The target is a DUF2089 domain-containing protein from Lactobacillales, and the sequence used here may be just one domain of it. Its binding site is mostly helical, mixing hydrophobic side chains with charged and polar ones.

Target sequence: MDWFVNLEREDQEFVKQLVIASGSLKQLAKIYQVSYPTVRMRLNTIIQKINFIEDNGANTFETKVMKLVIDEKLSLEVAKQIITDFREEQHE

Starting design, a 91-residue minibinder: DDDKVEEYAKEIFKLKEELYELVDEKVDSKKIIEKAERLLNLLRDFVEYVKDDGENDKINKLFAKVMYIIFAKKVFEIYELAEEDEEEDEQ

Co-folded model of the target and the binder:
Amino acid sequence: MDWFVNLEREDQEFVKQLVIASGSLKQLAKIYQVSYPTVRMRLNTIIQKINFIEDNGANTFETKVMKLVIDEKLSLEVAKQIITDFREEQHE
Amino acid sequence: DDDKVEEYAKEIFKLKEELYELVDEKVDSKKIIEKAERLLNLLRDFVEYVKDDGENDKINKLFAKVMYIIFAKKVFEIYELAEEDEEEDEQ
Repeated sequence: MDWFVNLEREDQEFVKQLVIASGSLKQLAKIYQVSYPTVRMRLNTIIQKINFIEDNGANTFETKVMKLVIDEKLSLEVAKQIITDFREEQHE
Repeated sequence: DDDKVEEYAKEIFKLKEELYELVDEKVDSKKIIEKAERLLNLLRDFVEYVKDDGENDKINKLFAKVMYIIFAKKVFEIYELAEEDEEEDEQ
């Protein structure tokens, strides 16, 4: 499972440009014509996406349940119960 | 701690609603950018706060990470649009 392939195309391009810039966020800010804080926040977002892919293996069911919580269609407590029950079934 | 997790979530939702109201009202782009940066910082702080020591903590961490990804993407889109408005005003 390649974390790079699972990134959105725009994020893949950002990672490529960061490598070309030799890790210089200042240079990357010039390339994208945005402020340095904007580039730094974009990088932090991508890092979190990579960590999510590697930690969870892109568990789509549990992610979809959490999206319902974020959309305020489901409480976090109910979501935790659903995910806990789901994981217990996976063990058997 | 679950109480703290709910406090983070409430503050994040509050900042998100405030940001969306500012965007809808088309207020000053500088104010939108400031609010967006505050929300992104809070999202990051939430993910870093949550431990990964047990099953409940791992579920809380999943929530924090999914929230970060979803809201950060929308905040970044808003941030870029606010910067485009500044360029248009200068032309």

All structures and binding changes here were computed by a predictive model, and none was measured. Each variant was built on the best design so far, called the reference, which was initially the starting design. Substitutions always belong to the binder.

The first variant combined F13S, N56Y, I59E and Y68F. F13 had rested on target I70 and E72, I59 on target K80 and I83, and Y68 on target Q48, while N56 grazed target K80. Computationally, it bound less well than the reference. No reliable pose emerged, perhaps because two hydrophobic contact residues had turned polar.

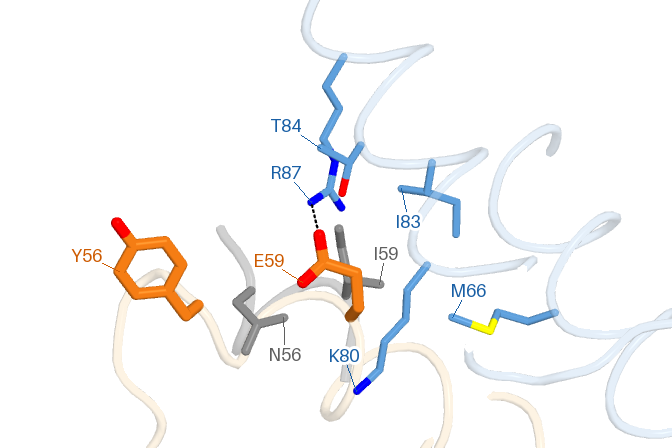
I59E and N56Y near target M66, K80 and I83, with old side chains gray, new ones orange and target residues blue. Throughout, dashed lines are the polar contacts of just the one model drawn; some don't hold up in repeat predictions, and the text doesn't count them.

Next came E17Q, L40I, N41Q and V47I. E17 had sat near the like-charged target E72 and L40 against target M41; the others had no steady contact. Together, these seemed to leave predicted complex formation unaffected. I40 still met target M41, I47 brushed target Q48, and Q17 shed the charge repulsion without evident benefit.

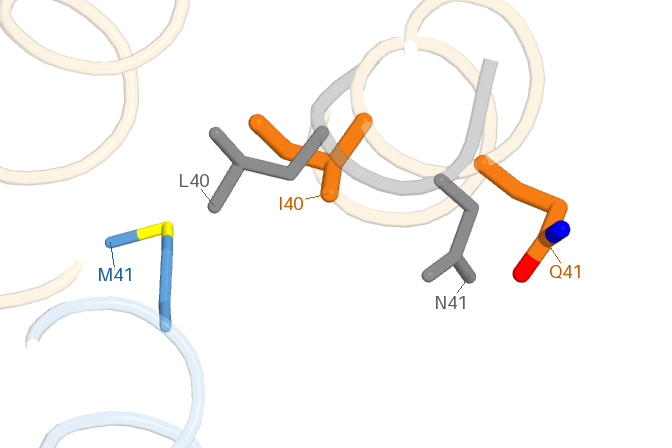
L40I and N41Q beside target M41.

L40R and M67E put charges where the binder had touched target M41 and I70, respectively. The predicted consequence was greatly weakened binding. The model could not place the binder with confidence, plausibly because charges are costly to bury against hydrophobic partners.

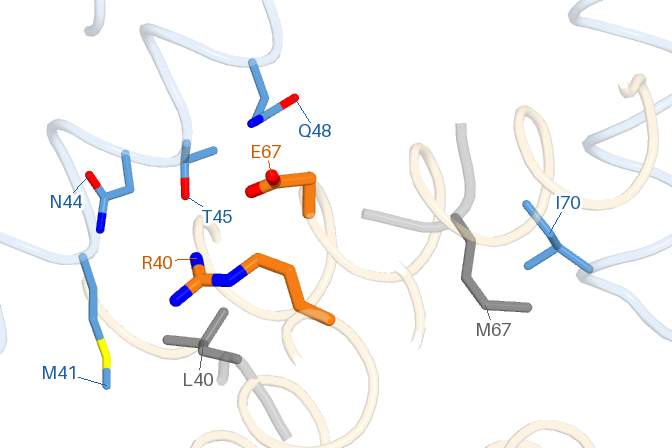
M67E and L40R overlaid on the earlier pose, near target M41 and I70.

D2E lengthened a residue salt-bridged to target K80, and A72N enlarged one that skimmed target T45. Computationally, the pair bound much less well than the reference. There was no dependable pose, and the old contacts do not explain so large a loss.

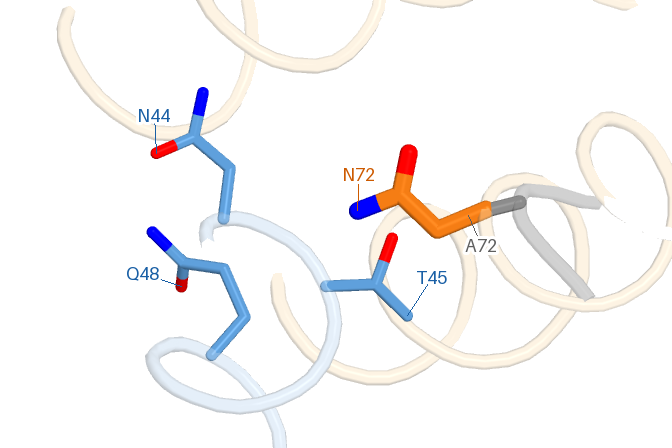
A72N overlaid on the earlier pose, near target N44, T45 and Q48.

F13H, I59Y, L62F and Y79T followed. F13 had met target I70 and E72, I59 target K80 and I83, L62 target F52, E62 and M66, and Y79 target T38. The set seemed to strongly disfavor predicted complex formation. The pose became uncertain, possibly because rigid rings fit poorly where branched aliphatic side chains had been.

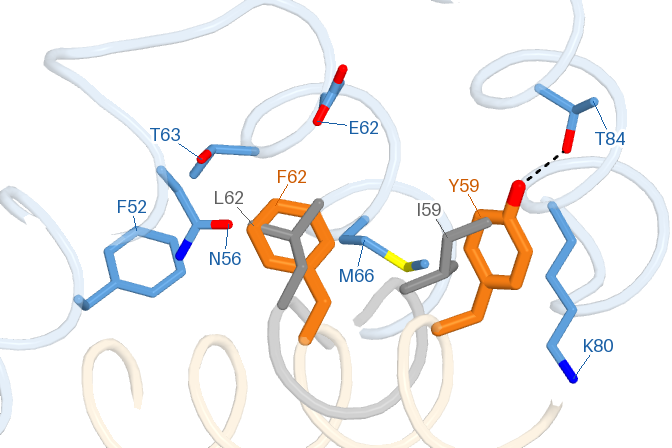
L62F and I59Y near target F52, M66 and K80.

Another variant carried I59W, N60H, L62M and Y68Q. I59 and L62 had the contacts just described, N60 hydrogen-bonded to target K80, and Y68 lay on target Q48. The modelled result was much weaker binding. No trustworthy pose remained; crowding by tryptophan and loss of the hydrogen bond were both possible causes.

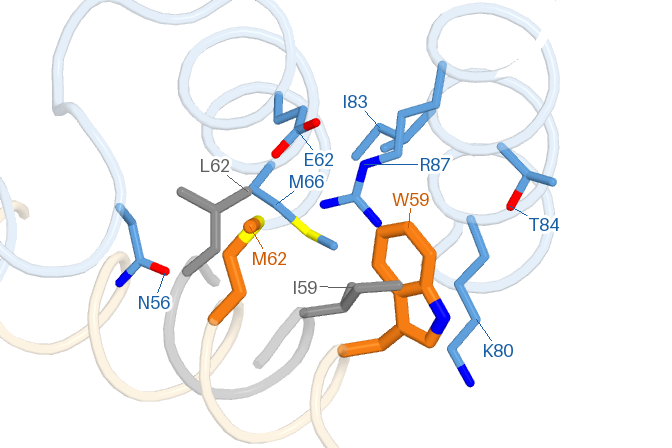
I59W and L62M near target M66, K80 and I83.

V66L, A72N, F76I and E83D were tried together. V66 had nestled among target F52, T63, M66 and I70, and A72 skimmed target T45. F76 had covered target T38 and R42, while E83 touched target V34 and hydrogen-bonded to target T38. Computationally, this variant bound far better and became the reference.

L66 additionally reached target K67, I76 lay against target M41, R42 and T45, and binder F63 gained target I70. The shorter D83 kept the T38 bond and added bonds to the side chain and backbone of target S35. Snugger packing and richer hydrogen bonding probably helped, though no substitution was isolated. N72 still only skimmed target T45, and was evidently tolerable in this company.

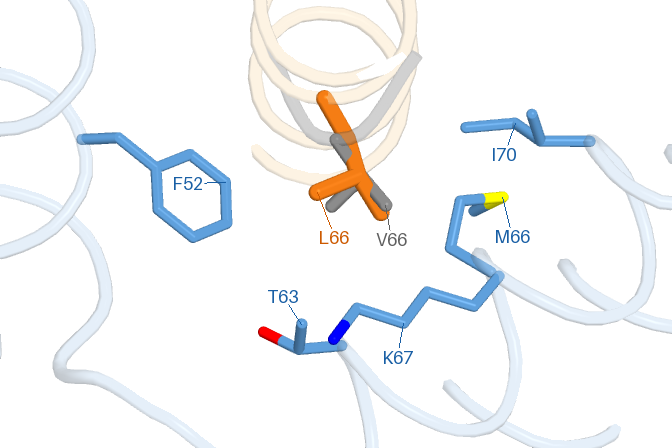
V66L among target F52, T63, M66, K67 and I70.

K58Q, Y68E, F71Y and Y79H came next. K58 had grazed target R87, Y68 lay on target T45 and Q48, F71 on target I70, and Y79 on target T38 and M41. Relative to the new reference, they seemed to sharply disfavor predicted complex formation. No convincing pose was found, perhaps because three aromatic contact residues had become more polar.

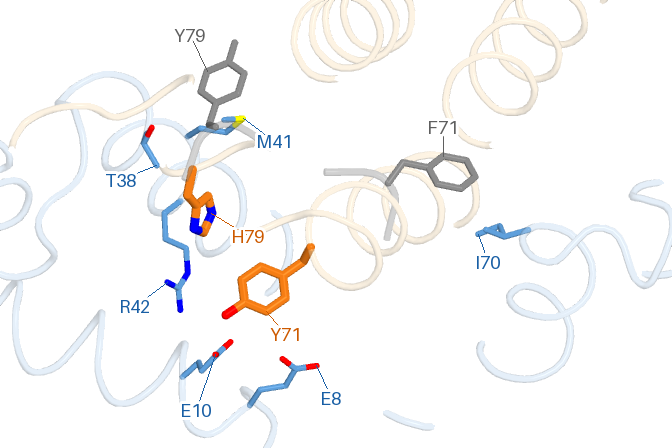
Y79H and F71Y overlaid on the earlier pose, near target T38, M41 and I70.

E6Y changed a residue just reaching target L76, and I76A one lying against target M41, R42 and T45. The predicted consequence was weakened binding. Y6 settled onto target L76 and E77, but A76 kept only target M41, suggesting that the lost packing outweighed the gain.

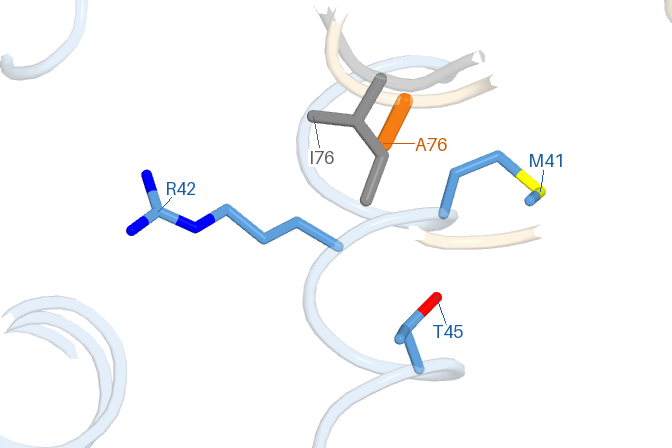
I76A beside target M41, R42 and T45.

I59Y and I70F introduced rings where isoleucines had met target K80 and I83, and target K67 and I70, respectively. Computationally, this binder compared very unfavorably with the reference. Both rings kept those partners, but binder K65 lost target F52, and binder L66 lost target K67 and I70. The extra bulk may have pried neighboring contacts apart.

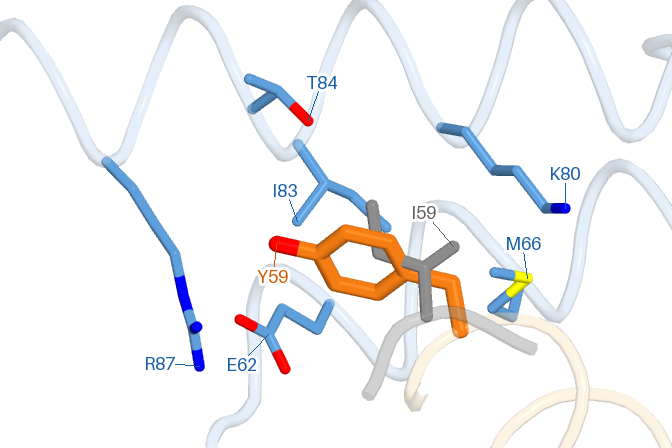
I59Y near target M66, K80 and I83.

K65R alone altered a lysine that leaned on target F52 and salt-bridged to target D55. It seemed to favor complex formation in the prediction and was carried forward. Arginine kept both interactions, touched target N51 and hydrogen-bonded to target Q48, probably because its broad guanidinium group can serve several polar partners. Elsewhere, binder Y79 gained target P37 and binder I76 lost target T45.

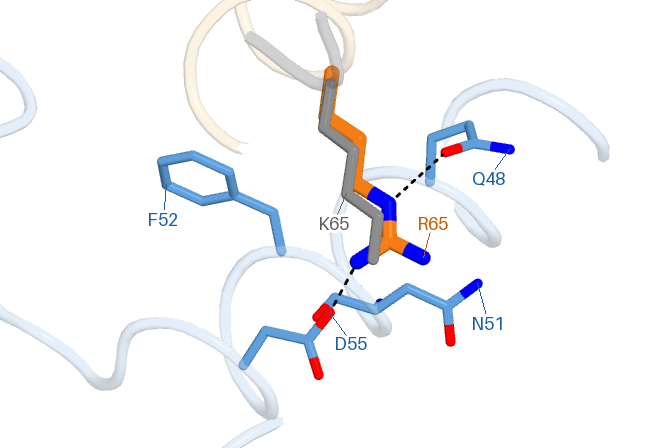
K65R with target Q48, N51, F52 and D55.

K16R made the same exchange at a salt bridge to target E72. The computed consequence was preserved binding, and the reference stayed. The bridge persisted and binder E17 no longer sat near target E72, but this arginine found no additional partner.

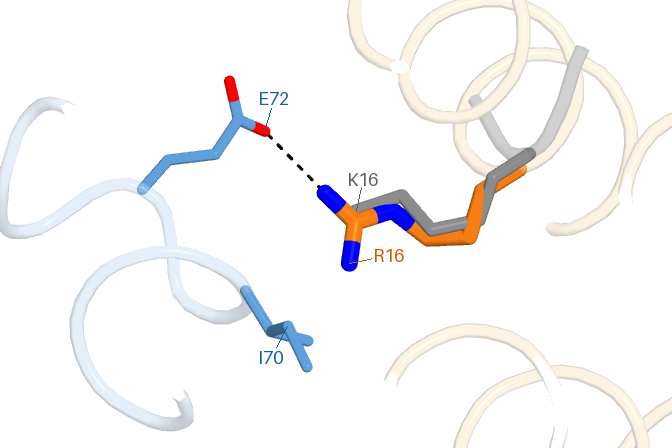
K16R near target I70 and E72.

V47Q replaced a valine in only glancing contact with target Q48. Computationally, the variant bound much less well, and it had no reliable pose. So faint a contact hardly explains that. Since isoleucine had been tolerated here, a hydrophobic residue may be needed to support the binder's own fold.

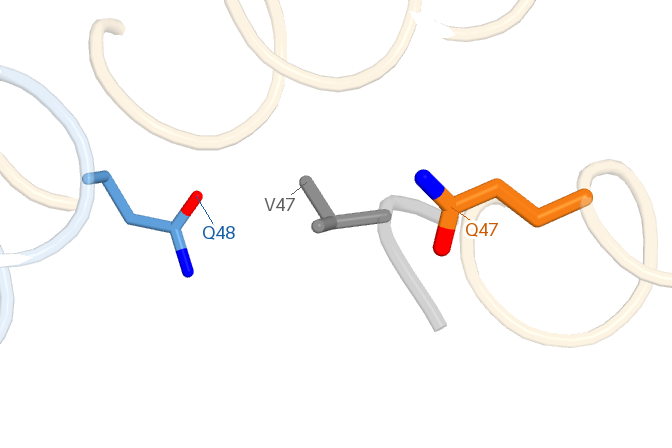
V47Q overlaid on the earlier pose, near target Q48.

K31D reversed a charge with no steady target contact, while L40F enlarged a residue resting on target M41. The pair seemed to favor predicted complex formation and became the reference. D31 made no steady contact either, and F40 stayed on target M41, while binder I70 lost target K67 and binder Y79 lost target P37. An aromatic face often suits methionine, but the contacts do not settle which substitution helped.

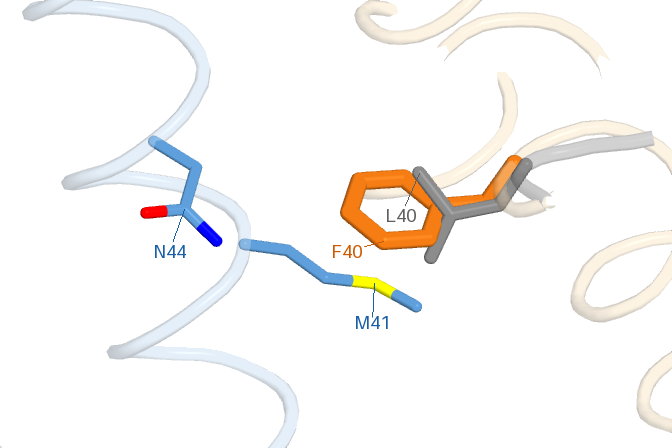
L40F near target M41 and N44.

I59A trimmed the side chain lying against target K80 and I83. The predicted consequence was greatly weakened binding, with no dependable pose. This lone substitution suggested that isoleucine supplies essential packing. Variants with glutamate, tyrosine or tryptophan here had also fared poorly, though alongside other changes.

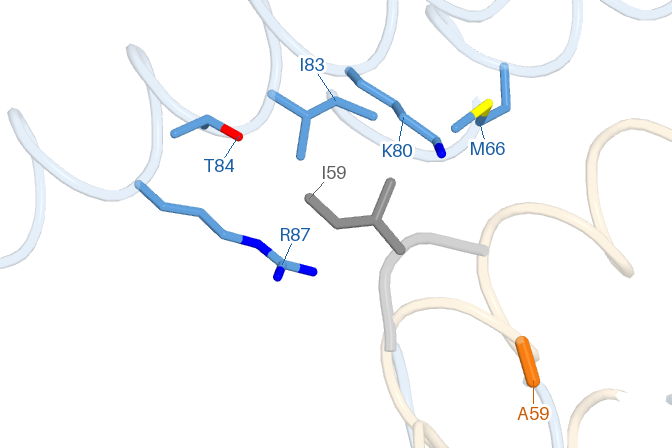
I59A overlaid on the earlier pose, near target M66, K80 and I83.

D2W, F63M, F71Y and E80Y were then combined. D2 had salt-bridged to target K80, F63 spanned target M66, V69, I70 and L76, F71 touched target I70, and E80 grazed target V34, T38 and R42. Computationally, the variant bound far less well than the reference.

The pose shifted, and M63 kept only target M66 and L76. W2 leaned on target K80 without a salt bridge, and the bonds from binder E55 to target R87 and binder R65 to target Q48 vanished. Y71 bonded to the backbone of target I70 and Y80 rested on target V34, apparently too little compensation.

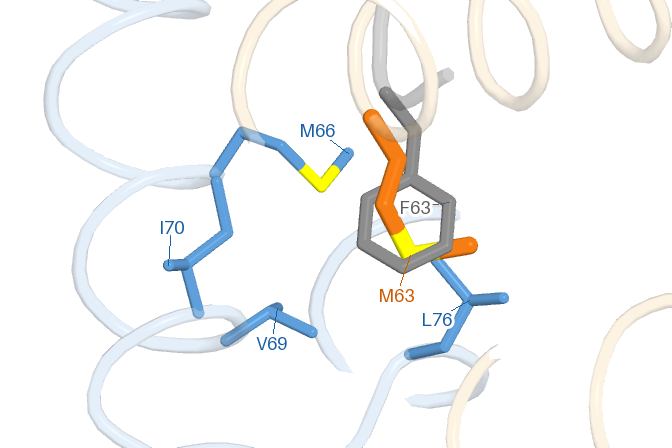
F63M among target M66, V69, I70 and L76.

L66K placed a charge among target F52, T63, M66, K67 and I70. It seemed to disfavor complex formation in the model. Lysine lost target M66 and K67, although binder I70 regained the latter. This largely hydrophobic patch, bordered by a positive charge, probably suits an uncharged side chain better.

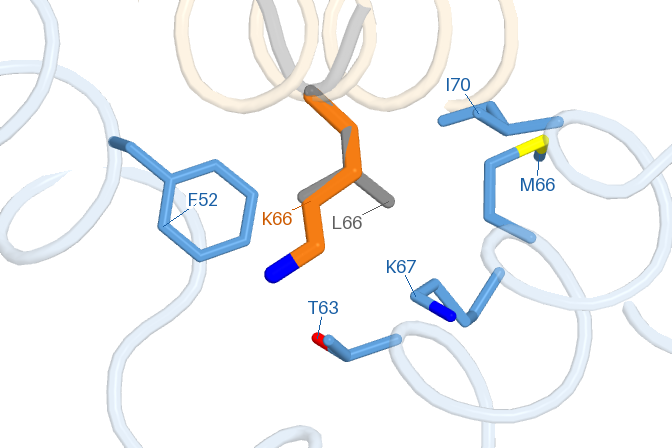
L66K among target F52, T63, M66, K67 and I70.

F63L, M67I and F71V altered three residues touching target I70, and the accompanying D83F replaced the hydrogen-bonding partner of target S35 and T38. The predicted consequence was much weaker binding. No credible pose emerged, perhaps because hydrophobic cover had shrunk and phenylalanine could not make aspartate's bonds.

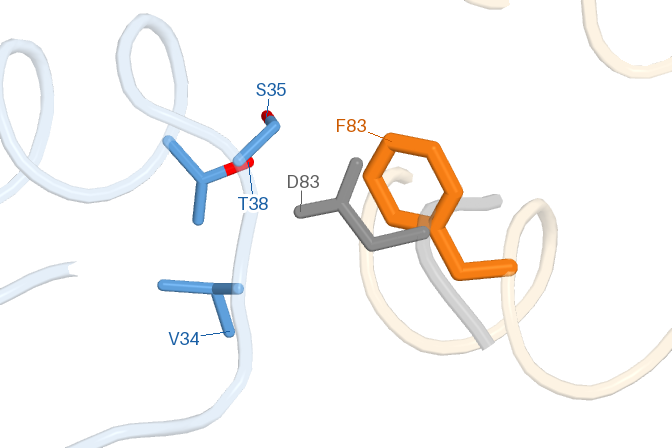
D83F overlaid on the earlier pose, near target V34, S35 and T38.

I70N changed a residue resting on target I70, and K73E one that by then had no steady contact. Computationally, the pair compared unfavorably with the reference. E73 formed a salt bridge with target K49, but N70 only brushed target K67 and I70, while binder F63 lost target I70 and binder L66 lost target K67. The looser packing probably cost more than the bridge returned.

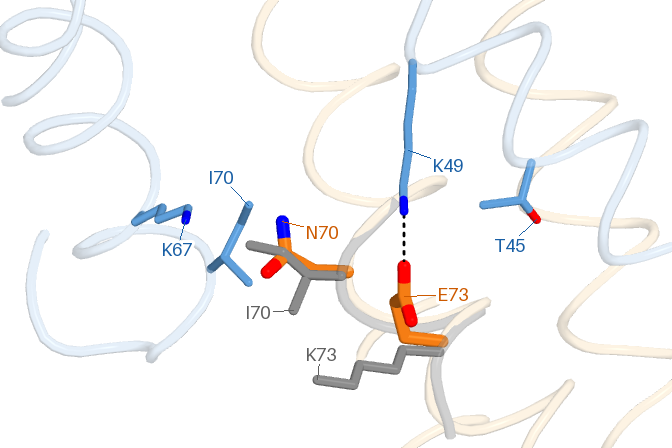
I70N and K73E near target K49, K67 and I70.

The best design overall carried K31D, L40F, K65R, V66L, A72N, F76I and E83D. It had a confidently modelled interface and was predicted to bind far better than the starting design.

Final sequence: DDDKVEEYAKEIFKLKEELYELVDEKVDSKDIIEKAERLFNLLRDFVEYVKDDGENDKINKLFARLMYIIFNKKVIEIYELADEDEEEDEQ

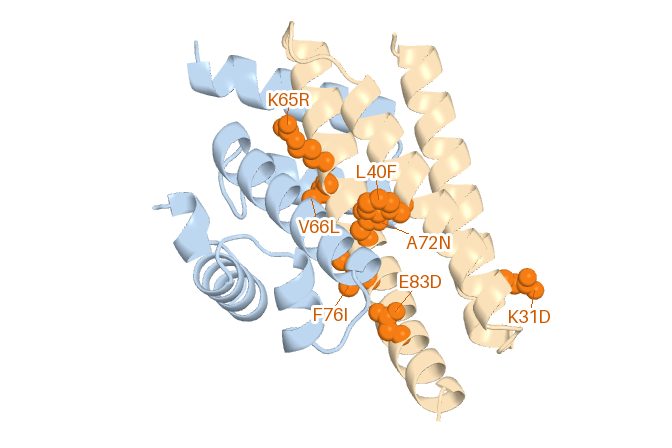
The final complex, with the target pale blue, the binder pale orange and side chains that differ from the start as orange spheres.

For this target, the predictions favor a binder whose third helix lays well-fitted hydrophobic side chains along the site. I59 against target K80 and I83, and L66 among target F52, M66 and I70, have the most direct support. Grouped substitutions also point to keeping binder L62, F63, M67, I70 and F71 over that hydrophobic stretch, with F40, I76 and Y79 around target M41.

At the polar parts of the site, the predictions favor arginine at binder position 65, reaching target Q48 and D55. The best design also has a short acidic side chain at 83 for target S35 and T38, and a positive one at 16 for target E72, where lysine and arginine did equally well. The changes to avoid, by these predictions, are shrinking or bulking up position 59, putting charged or polar groups into the hydrophobic contacts, and making position 47 polar, even though it hardly reaches the target.